The target was a bacterial DUF5318 domain-containing protein.

Target sequence: MQRKPSDQPRAPRPTFGRSKRSQLNVIDYTLAKRALLRDAQAGLQSVNELCDAHPELMRAAKYVGEPTRSDCPVCKKDKLVLLAYVYGDRLKQENGRVWSIDTGMRMAAADPDTCCYVVEVCRSCQWNHLREAFTGRQTATG

Starting nanobody, numbered sequentially along the chain: QVQLVESGGGLVQAEGSLRLSCLVSGDVFKHSALGWYRQAPGKQREFVARINPWGDTEYADSVRGRFTISKDNSKKTLYLQMGSLQPEDTAVYYCRLLRGGDYWGQGTQVTVSS

Folding the sequences together gives this model.
């Protein structure tokens, strides 16, 4: 199986989707992540449900995950890696698949109907959560 | 094989409510993005709402604030709660699984009378 080019670690991602305003197409999930972890610590959210990465995501994390310096917030035994989860109205076999960050961003840039979600994954405990999302267009219509 | 079966459509008065359900067979439900689309007679199929594996939701502007997409992973069921229905919401509503191909239900009719 051939790997896509440029799967190596990169500088922080630039803002994507600057069609009307620089930040209309970027969503940050830091607050949602904090809330979820607070619930898990209080026993209101099952850890098994949070550390449930699909095997496809775990395989992608191993081979094409972009490294970070951030520790896993659940197990604290491994550094998080980043992947692109991509879907769109016009995608076929690629729909709902996982890619390297570079490949996922190219797919989203090529088609305004395609959304790219940056997902963090722990290779040790299977924690996974959104980090940010972006698209090349407004999501007002499908 | 994945199958999607919609239910809950029907005839309703304007300003009324309906709850659509979509039962999805297979192990892919939890880890797939899922959506609702609709097609009125003589129009193209249009996006209504999507929910991703992490629970993040997206709505068409025409339904934002009136419709709510949700799911129950244990029942493998996708929902669309439709409130404040108007005659222009009349359409066949389809659920869709966005994963490795084209997976659509056969649709359920929603008719909103004046």
């Amino acid at each position: 199986m051939q790997r896509k080019p440029s799967d190596q670690p990169r500088a922080p991602r630039p803002t994507f989707g600057r069609s009307k305003r620089s930040q209309l197409n970027v969503i940050d999930y830091t607050l949602a992540k904090r809330a979820l972890l607070r619930d898990a610590q209080a026993g209101l959210q099952s850890v098994n449900e949070l550390c449930d990465a699909h095997p496809e995501l775990m395989r992608a994390a191993k081979y094409v995950g972009e490294p970070t310096r951030s520790d896993c917030p659940v197990c604290k035994k491994d550094k998080l890696v980043l992947l692109a989860y991509v879907y769109g109205d016009r995608l076929k076999q690629e729909n709902g698949r996982v890619w390297s960050i570079d490949t996922g961003m190219r797919m989203a840039a090529a088609d305004p109907d395609t959304c790219c979600y940056v997902v963090e994954v722990c290779r040790s405990c299977q924690w996974n959560h959104l980090r940010e999302a972006f698209t090349g267009r407004q999501t007002a219509t499908g | 094989q994945v199958q999607l079966v919609e239910s809950g459509g029907g005839l309703v008065q304007a300003e009324g409510s309906l709850r659509l359900s979509c039962l999805v067979s297979g192990d892919v439900f939890k880890h797939s993005a899922l959506g609702w689309y609709r097609q009125a007679p003589g129009k193209q199929r249009e996006f209504v709402a999507r929910i991703n594996p992490w629970g993040d939701t997206e709505y068409a502007d025409s339904v934002r604030g009136r419709f709510t997409i949700s799911k129950d992973n244990s029942k493998k069921t996708l929902y669309l709660q439709m409130g404040s229905l108007q005659p222009e919401d009349t359409a066949v509503y389809y659920c869709r699984l966005l994963r490795g191909g084209d997976y659509w239900g056969q649709g359920t009719q929603v008719t909103v009378s004046s």

All structures and binding effects below came from computation, not from measurement.

The first mutant carried E58M in CDR2, where the binder's glutamate had only grazed the target's Y87, C115 and Y117. Its predicted binding outlook was positive. M58 packed against target C115, and in a shifted pose binder D56 gained packing and a hydrogen bond with target Y117, although binder R50 lost its salt bridge to target D89. Replacing a little-used negative charge close to that of D56 may have helped. This mutant became the template.

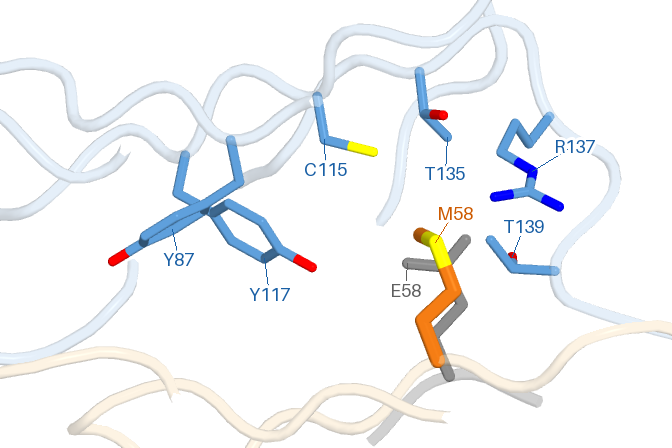
E58M near target Y87, C115 and Y117, with the old side chain in gray, the new one in orange and the target's residues in blue. The close-ups each come from a single predicted structure, whose polar contacts are dashed; the text goes by what most predictions agree on, which may be fewer bonds.

R50W replaced a CDR2 arginine that lay against target Y87. The variant was predicted to fall far short of the template. The pose moved, with W50 and binder Y37 now resting on target P12 and P9, near the N-terminus. Binder Y37 lost its hydrogen bond to target D89, and binder N52 came off target Y87. The rigid indole probably could not fit where the flexible arginine had been.

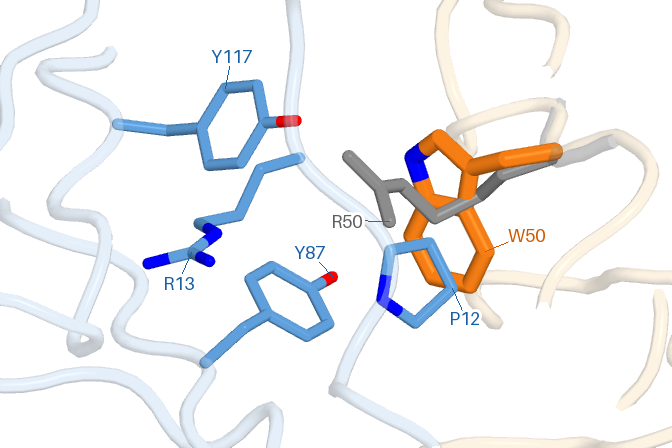
R50W, with the old binder laid onto the new pose, near target P12, R13, Y87 and Y117.

P53S and R99S were made together. In CDR2, P53 had scarcely reached target Y87, while R99 in CDR3 formed a salt bridge with target E56 and sat near the like charge of target R97. Predicted affinity decreased sharply relative to the template. No reliable pose emerged, so there were no new contacts to interpret. A looser CDR2 or the missing salt bridge could have been responsible.

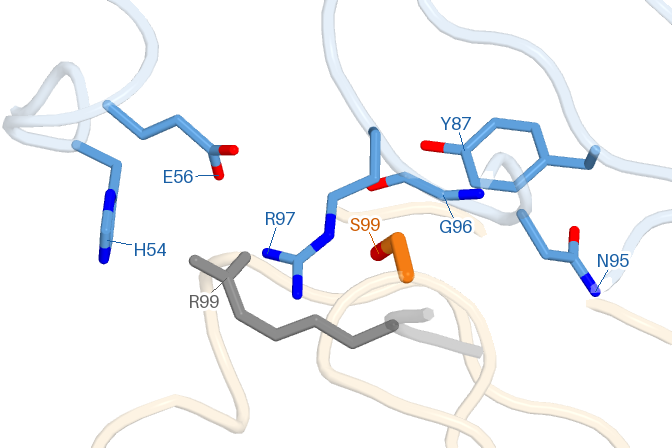
R99S, with the variant laid onto the earlier pose, near target H54, E56 and R97.

The next mutant combined D56V with R99F. Binder D56 had packed against and hydrogen-bonded to target Y29 and Y117, and R99 had paired with target E56. The pair was predicted to bring a large loss of binding. V56 still touched both tyrosines but could not bond to their hydroxyls, and F99 lay on target H54. As the pose shifted, binder R50 regained target D89, but binder G100 lost its backbone hydrogen bond to target N95. Hydrophobic contact seemed a poor exchange for polar bonds, though neither substitution could be blamed individually.

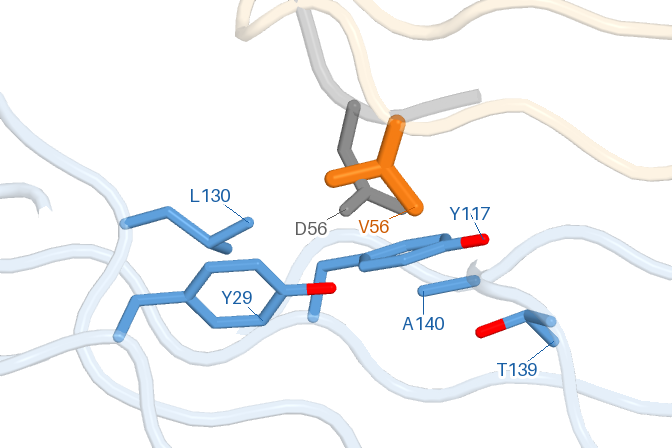
D56V among target Y29, Y117 and L130.

G55Y and G100R replaced two binder glycines. G55 in CDR2 had no consistent contact, and G100 in CDR3 shared a backbone hydrogen bond with target N95. With both included, the binder was expected to outbind the template. R100 kept that bond, formed a salt bridge with target E56 and packed on target R97 despite their like charges. Y55 found no stable partner in this model, while the salt bridge from binder R50 to target D89 returned. Reaching the acidic E56 was a plausible gain, but this mutant could not separate the two substitutions. It became the template.

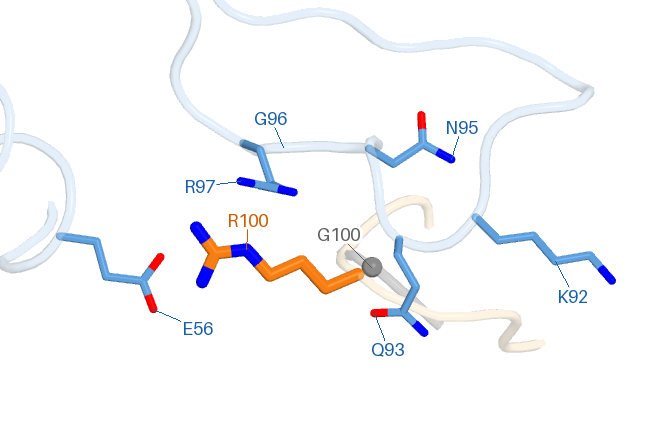
G100R near target E56, N95 and R97.

R100H and D102A changed the arginine paired with target E56 and a CDR3 aspartate that packed and formed a salt bridge with target K92. The predicted outlook for binding was negative. H100 kept the contacts with target N95 and R97 but offered E56 only a hydrogen bond, and A102 made no lasting contact. The pose shifted, and binder R96 replaced R50 as the salt-bridge partner of target D89. Weaker charge pairing along CDR3 was the likely cost.

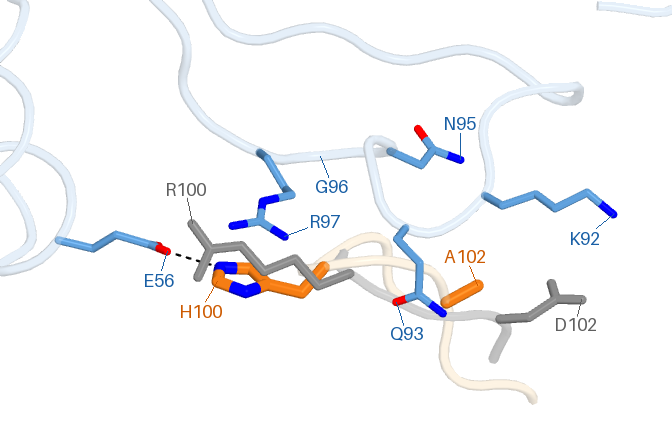
R100H and D102A near target E56, K92, N95 and R97.

R50Y was paired with Y59N. Binder R50 held a salt bridge to target D89, whereas Y59 had no regular contact. Modelled binding fell well below that of the template. The binder adopted a different pose, with Y50 packed on target Y87 and hydrogen-bonded to target Y117, and N59 still unengaged. As with tryptophan, an aromatic ring seemed unable to stand in for R50, although Y59N might have contributed.

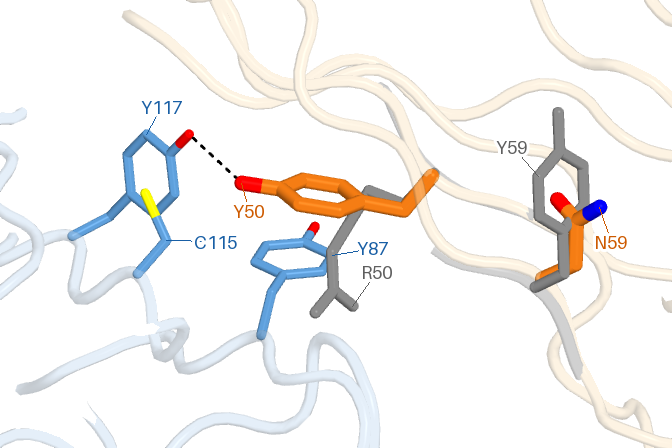
R50Y and Y59N, with the old binder laid onto the new pose, near target Y87, C115 and Y117.

R96P and R99K both fell in CDR3. R96 had donated hydrogen bonds to the backbone of target D89 and L91, and R99 had paired with target E56. Computed affinity dropped steeply, and the complex could not be placed with confidence. Lysine preserved the charge, whereas proline removed the hydrogen-bonding side chain and may have distorted the base of the loop. That made R96P the likelier, but unproven, cause.

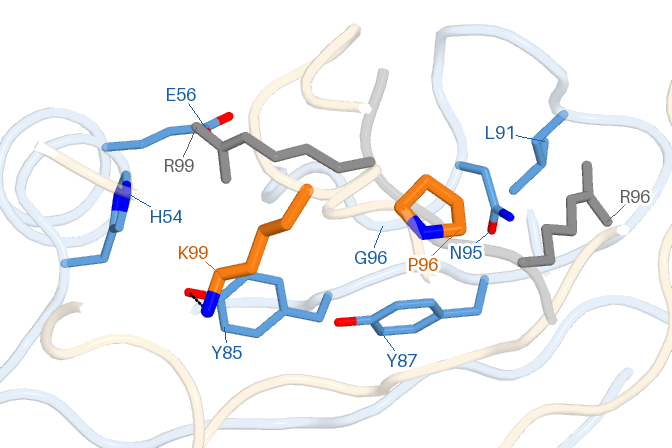
R96P and R99K near target E56, Y87, L91 and N95.

D56S came with M58E, which restored the starting glutamate. Binder D56 had bonded to target Y29 and Y117 and also touched target L130, while M58 rested on target C115, R137 and T139. Taking on both was predicted to improve binding. S56 kept the hydrogen bond to Y29, and E58 now bonded to target Y87 and Y117. Binder N52 gained a hydrogen bond to Y87, and binder H31 and A33 made backbone hydrogen bonds to target Y85. A small, neutral neighbour may have let E58 reach the tyrosines it had merely grazed beside D56. This mutant became the template.

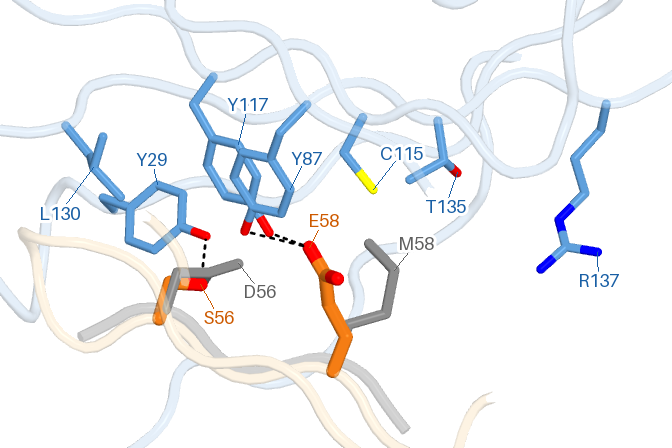
D56S and M58E near target Y29, Y87, C115 and Y117.

P53K and Y55F altered CDR2, where P53 packed on target Y85 and Y55 had by now settled against target R3 and P5. A binder carrying both was expected to underperform the template. K53 formed a salt bridge with target D52 and a hydrogen bond with target N128, but F55 had no persistent contact. The pose shifted, and binder H31 and A33 lost their bonds to Y85. The new polar contacts apparently did not make up for unseating these loops.

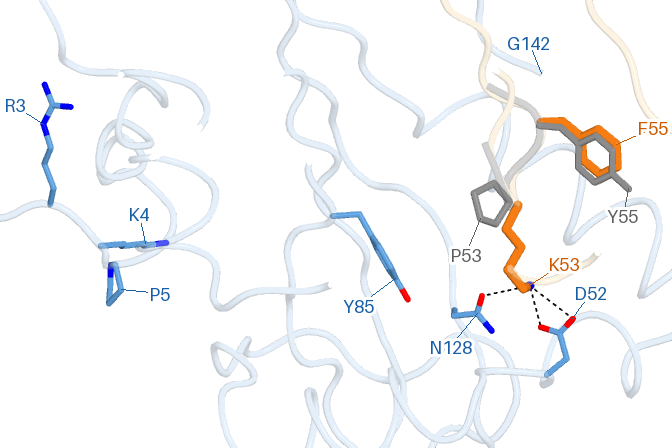
P53K and Y55F near target R3, P5, D52, Y85 and N128.

N52L replaced a binder asparagine that both packed on and hydrogen-bonded to target Y87. Its computed binding outlook was unfavorable. L52 packed on target Y87 and Y117 but could not keep the hydrogen bond. Binder R50 came off Y87, and binder H31 and A33 lost their bonds to target Y85. The site seemed to reward a polar partner for the tyrosine more than extra hydrophobic surface.

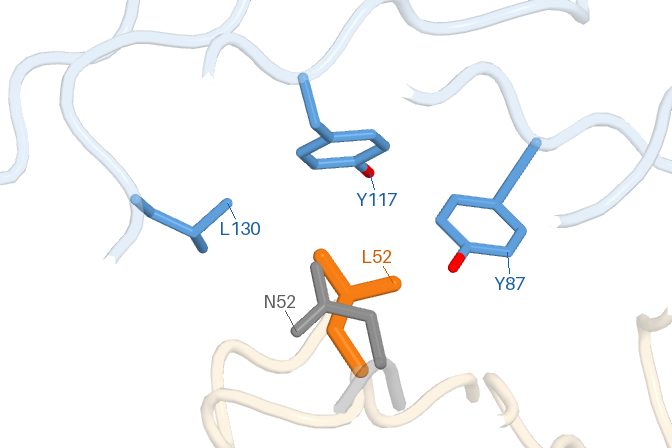
N52L beside target Y87, Y117 and L130.

Y55N was combined with R99Y. Binder Y55 lay on target R3 and P5, while R99 now only brushed target E56 and N95. The variant's predicted binding trailed the template's. N55 kept R3 but not P5, and Y99 made only glancing contact with target H54, N95 and G96. Binder H31 and A33 again lost their bonds to target Y85. Losing the ring against P5 was a plausible cause, although R99Y could have shared in it.

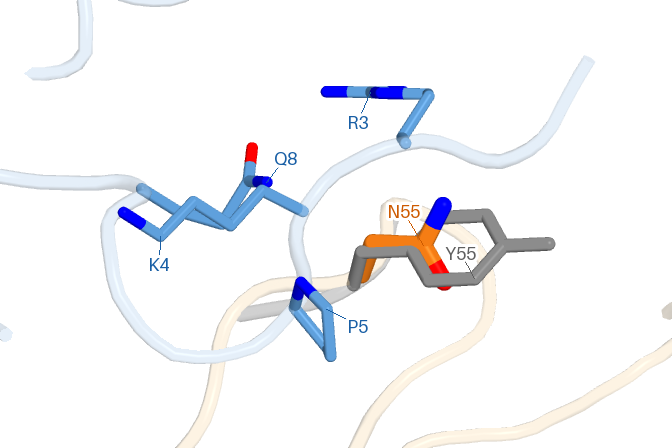
Y55N near target R3, K4 and P5.

S56D and L98I changed the serine that bonded to target Y29 and packed on target Y117, and a CDR3 leucine resting on target Y87. Predicted affinity decreased relative to the template. D56 kept Y29 but traded Y117 for target L130, while I98 touched target Y87 and N95. The pose shifted, breaking the bonds from binder H31 and A33 to target Y85 and from binder Y37 to target D89. This fitted the idea that carboxylates at both 56 and 58 interfered with each other, though L98I was not tested alone.

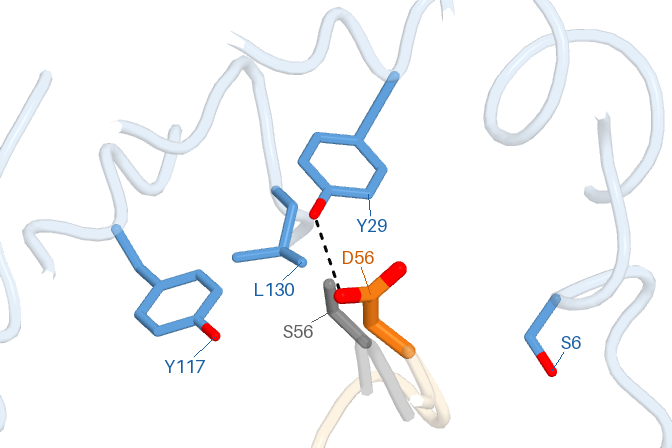
S56D near target Y29, Y117 and L130.

Y55G removed the binder's ring from target R3 and P5. Restoring this starting glycine was predicted to cause a large loss of binding. The pose shifted toward the target's C-terminus, where G55 and binder T57 made backbone hydrogen bonds with target G142 and A140, and binder R50 approached the like charge of target R137. This single substitution showed that Y55 mattered in this template, perhaps by keeping CDR2 in position.

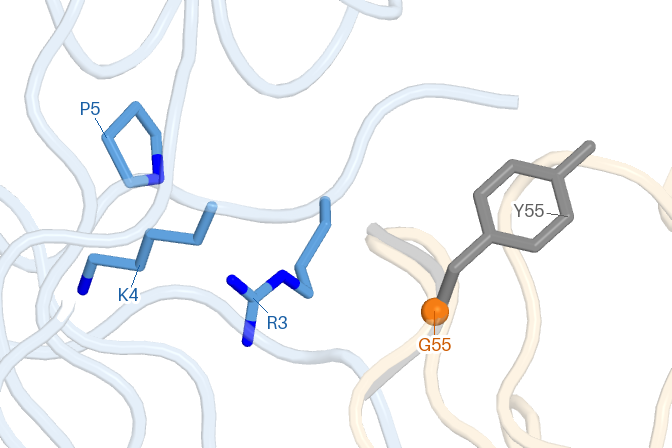
Y55G near target R3, K4 and P5.

R99T and R100Q replaced adjacent CDR3 arginines. R99 made only marginal contact, whereas R100 paired with target E56, packed on target Q93 and R97, and bonded to the backbone of target N95. With both included, the binder was expected to bind far less well than the template. T99 stayed peripheral, and Q100 kept N95 and R97 but reduced the salt bridge to a hydrogen bond. Binder bonds to target Y85 and Y87 were also lost. As with R100H, the result suggested a need for positive charge opposite E56, though neither mutant isolated position 100.

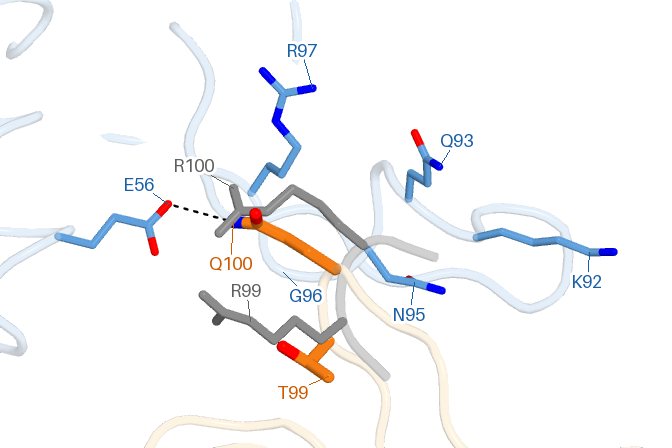
R99T and R100Q near target E56, Q93, N95 and R97.

R50H replaced the binder arginine that packed on target Y87 and paired with target D89. Its predicted binding outlook was strongly negative. H50 retained the packing but not the salt bridge, and the shifted pose lost the bonds from binder H31 to target Y85 and from binder N52 to Y87. All three rings tried here fared poorly, even in a template lacking that salt bridge, so arginine's reach and flexibility probably mattered alongside its charge.

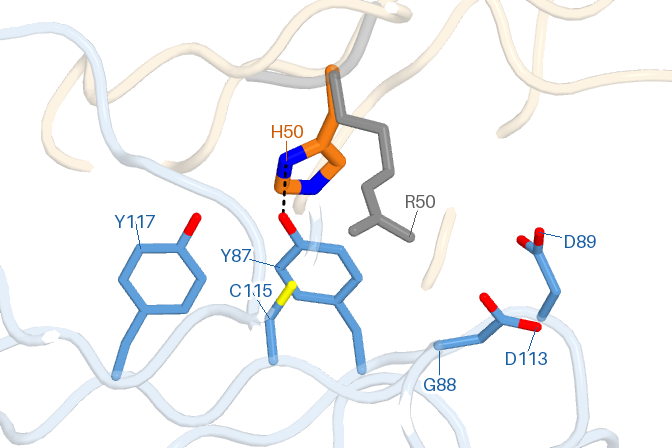
R50H near target Y87, D89 and Y117.

The best design was the template established by D56S and M58E. It differed from the start by G55Y, D56S and G100R, had a confidently modelled interface, and was predicted to bind far better.

Final sequence: QVQLVESGGGLVQAEGSLRLSCLVSGDVFKHSALGWYRQAPGKQREFVARINPWYSTEYADSVRGRFTISKDNSKKTLYLQMGSLQPEDTAVYYCRLLRRGDYWGQGTQVTVSS

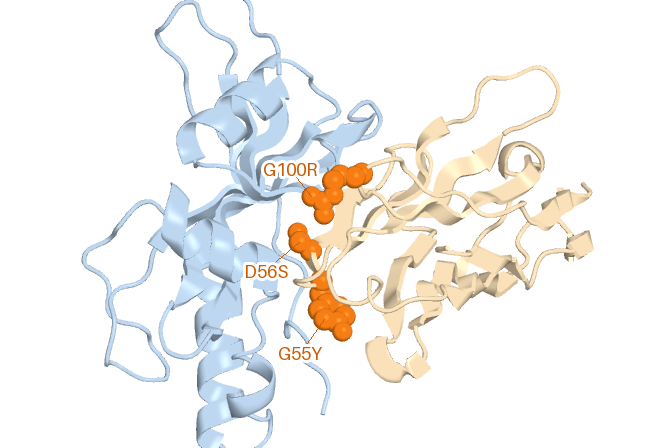
The final complex, with the target in pale blue, the binder in pale orange and the side chains that differ from the start as orange spheres.

Overall, the predictions favored a binder that met the target's tyrosines with both packing and hydrogen bonds. Binder N52 and E58 supplied polar partners for target Y87 and Y117, and a small, neutral S56 served target Y29. Binder P53 and W54 covered target Y85, with W54 also reaching V119 and L130, while the tyrosine at binder position 55 lay on target R3 and P5. The backbone bonds from binder H31 and A33 to Y85 were lost in many of the weaker mutants.

The predictions also favored long, positive side chains opposite the target's acids: binder R50 and R96 at D89, and R100 at E56. Binder K30 likewise paired with target D52, although it was never varied, and neither was W54. Rings at binder position 50, leucine at 52 and glycine at 55 were disfavored on their own. On the less direct evidence of paired substitutions, the predictions also argued against acids at both 56 and 58, replacing P53 or R99, proline at 96, and losing the charge at 100.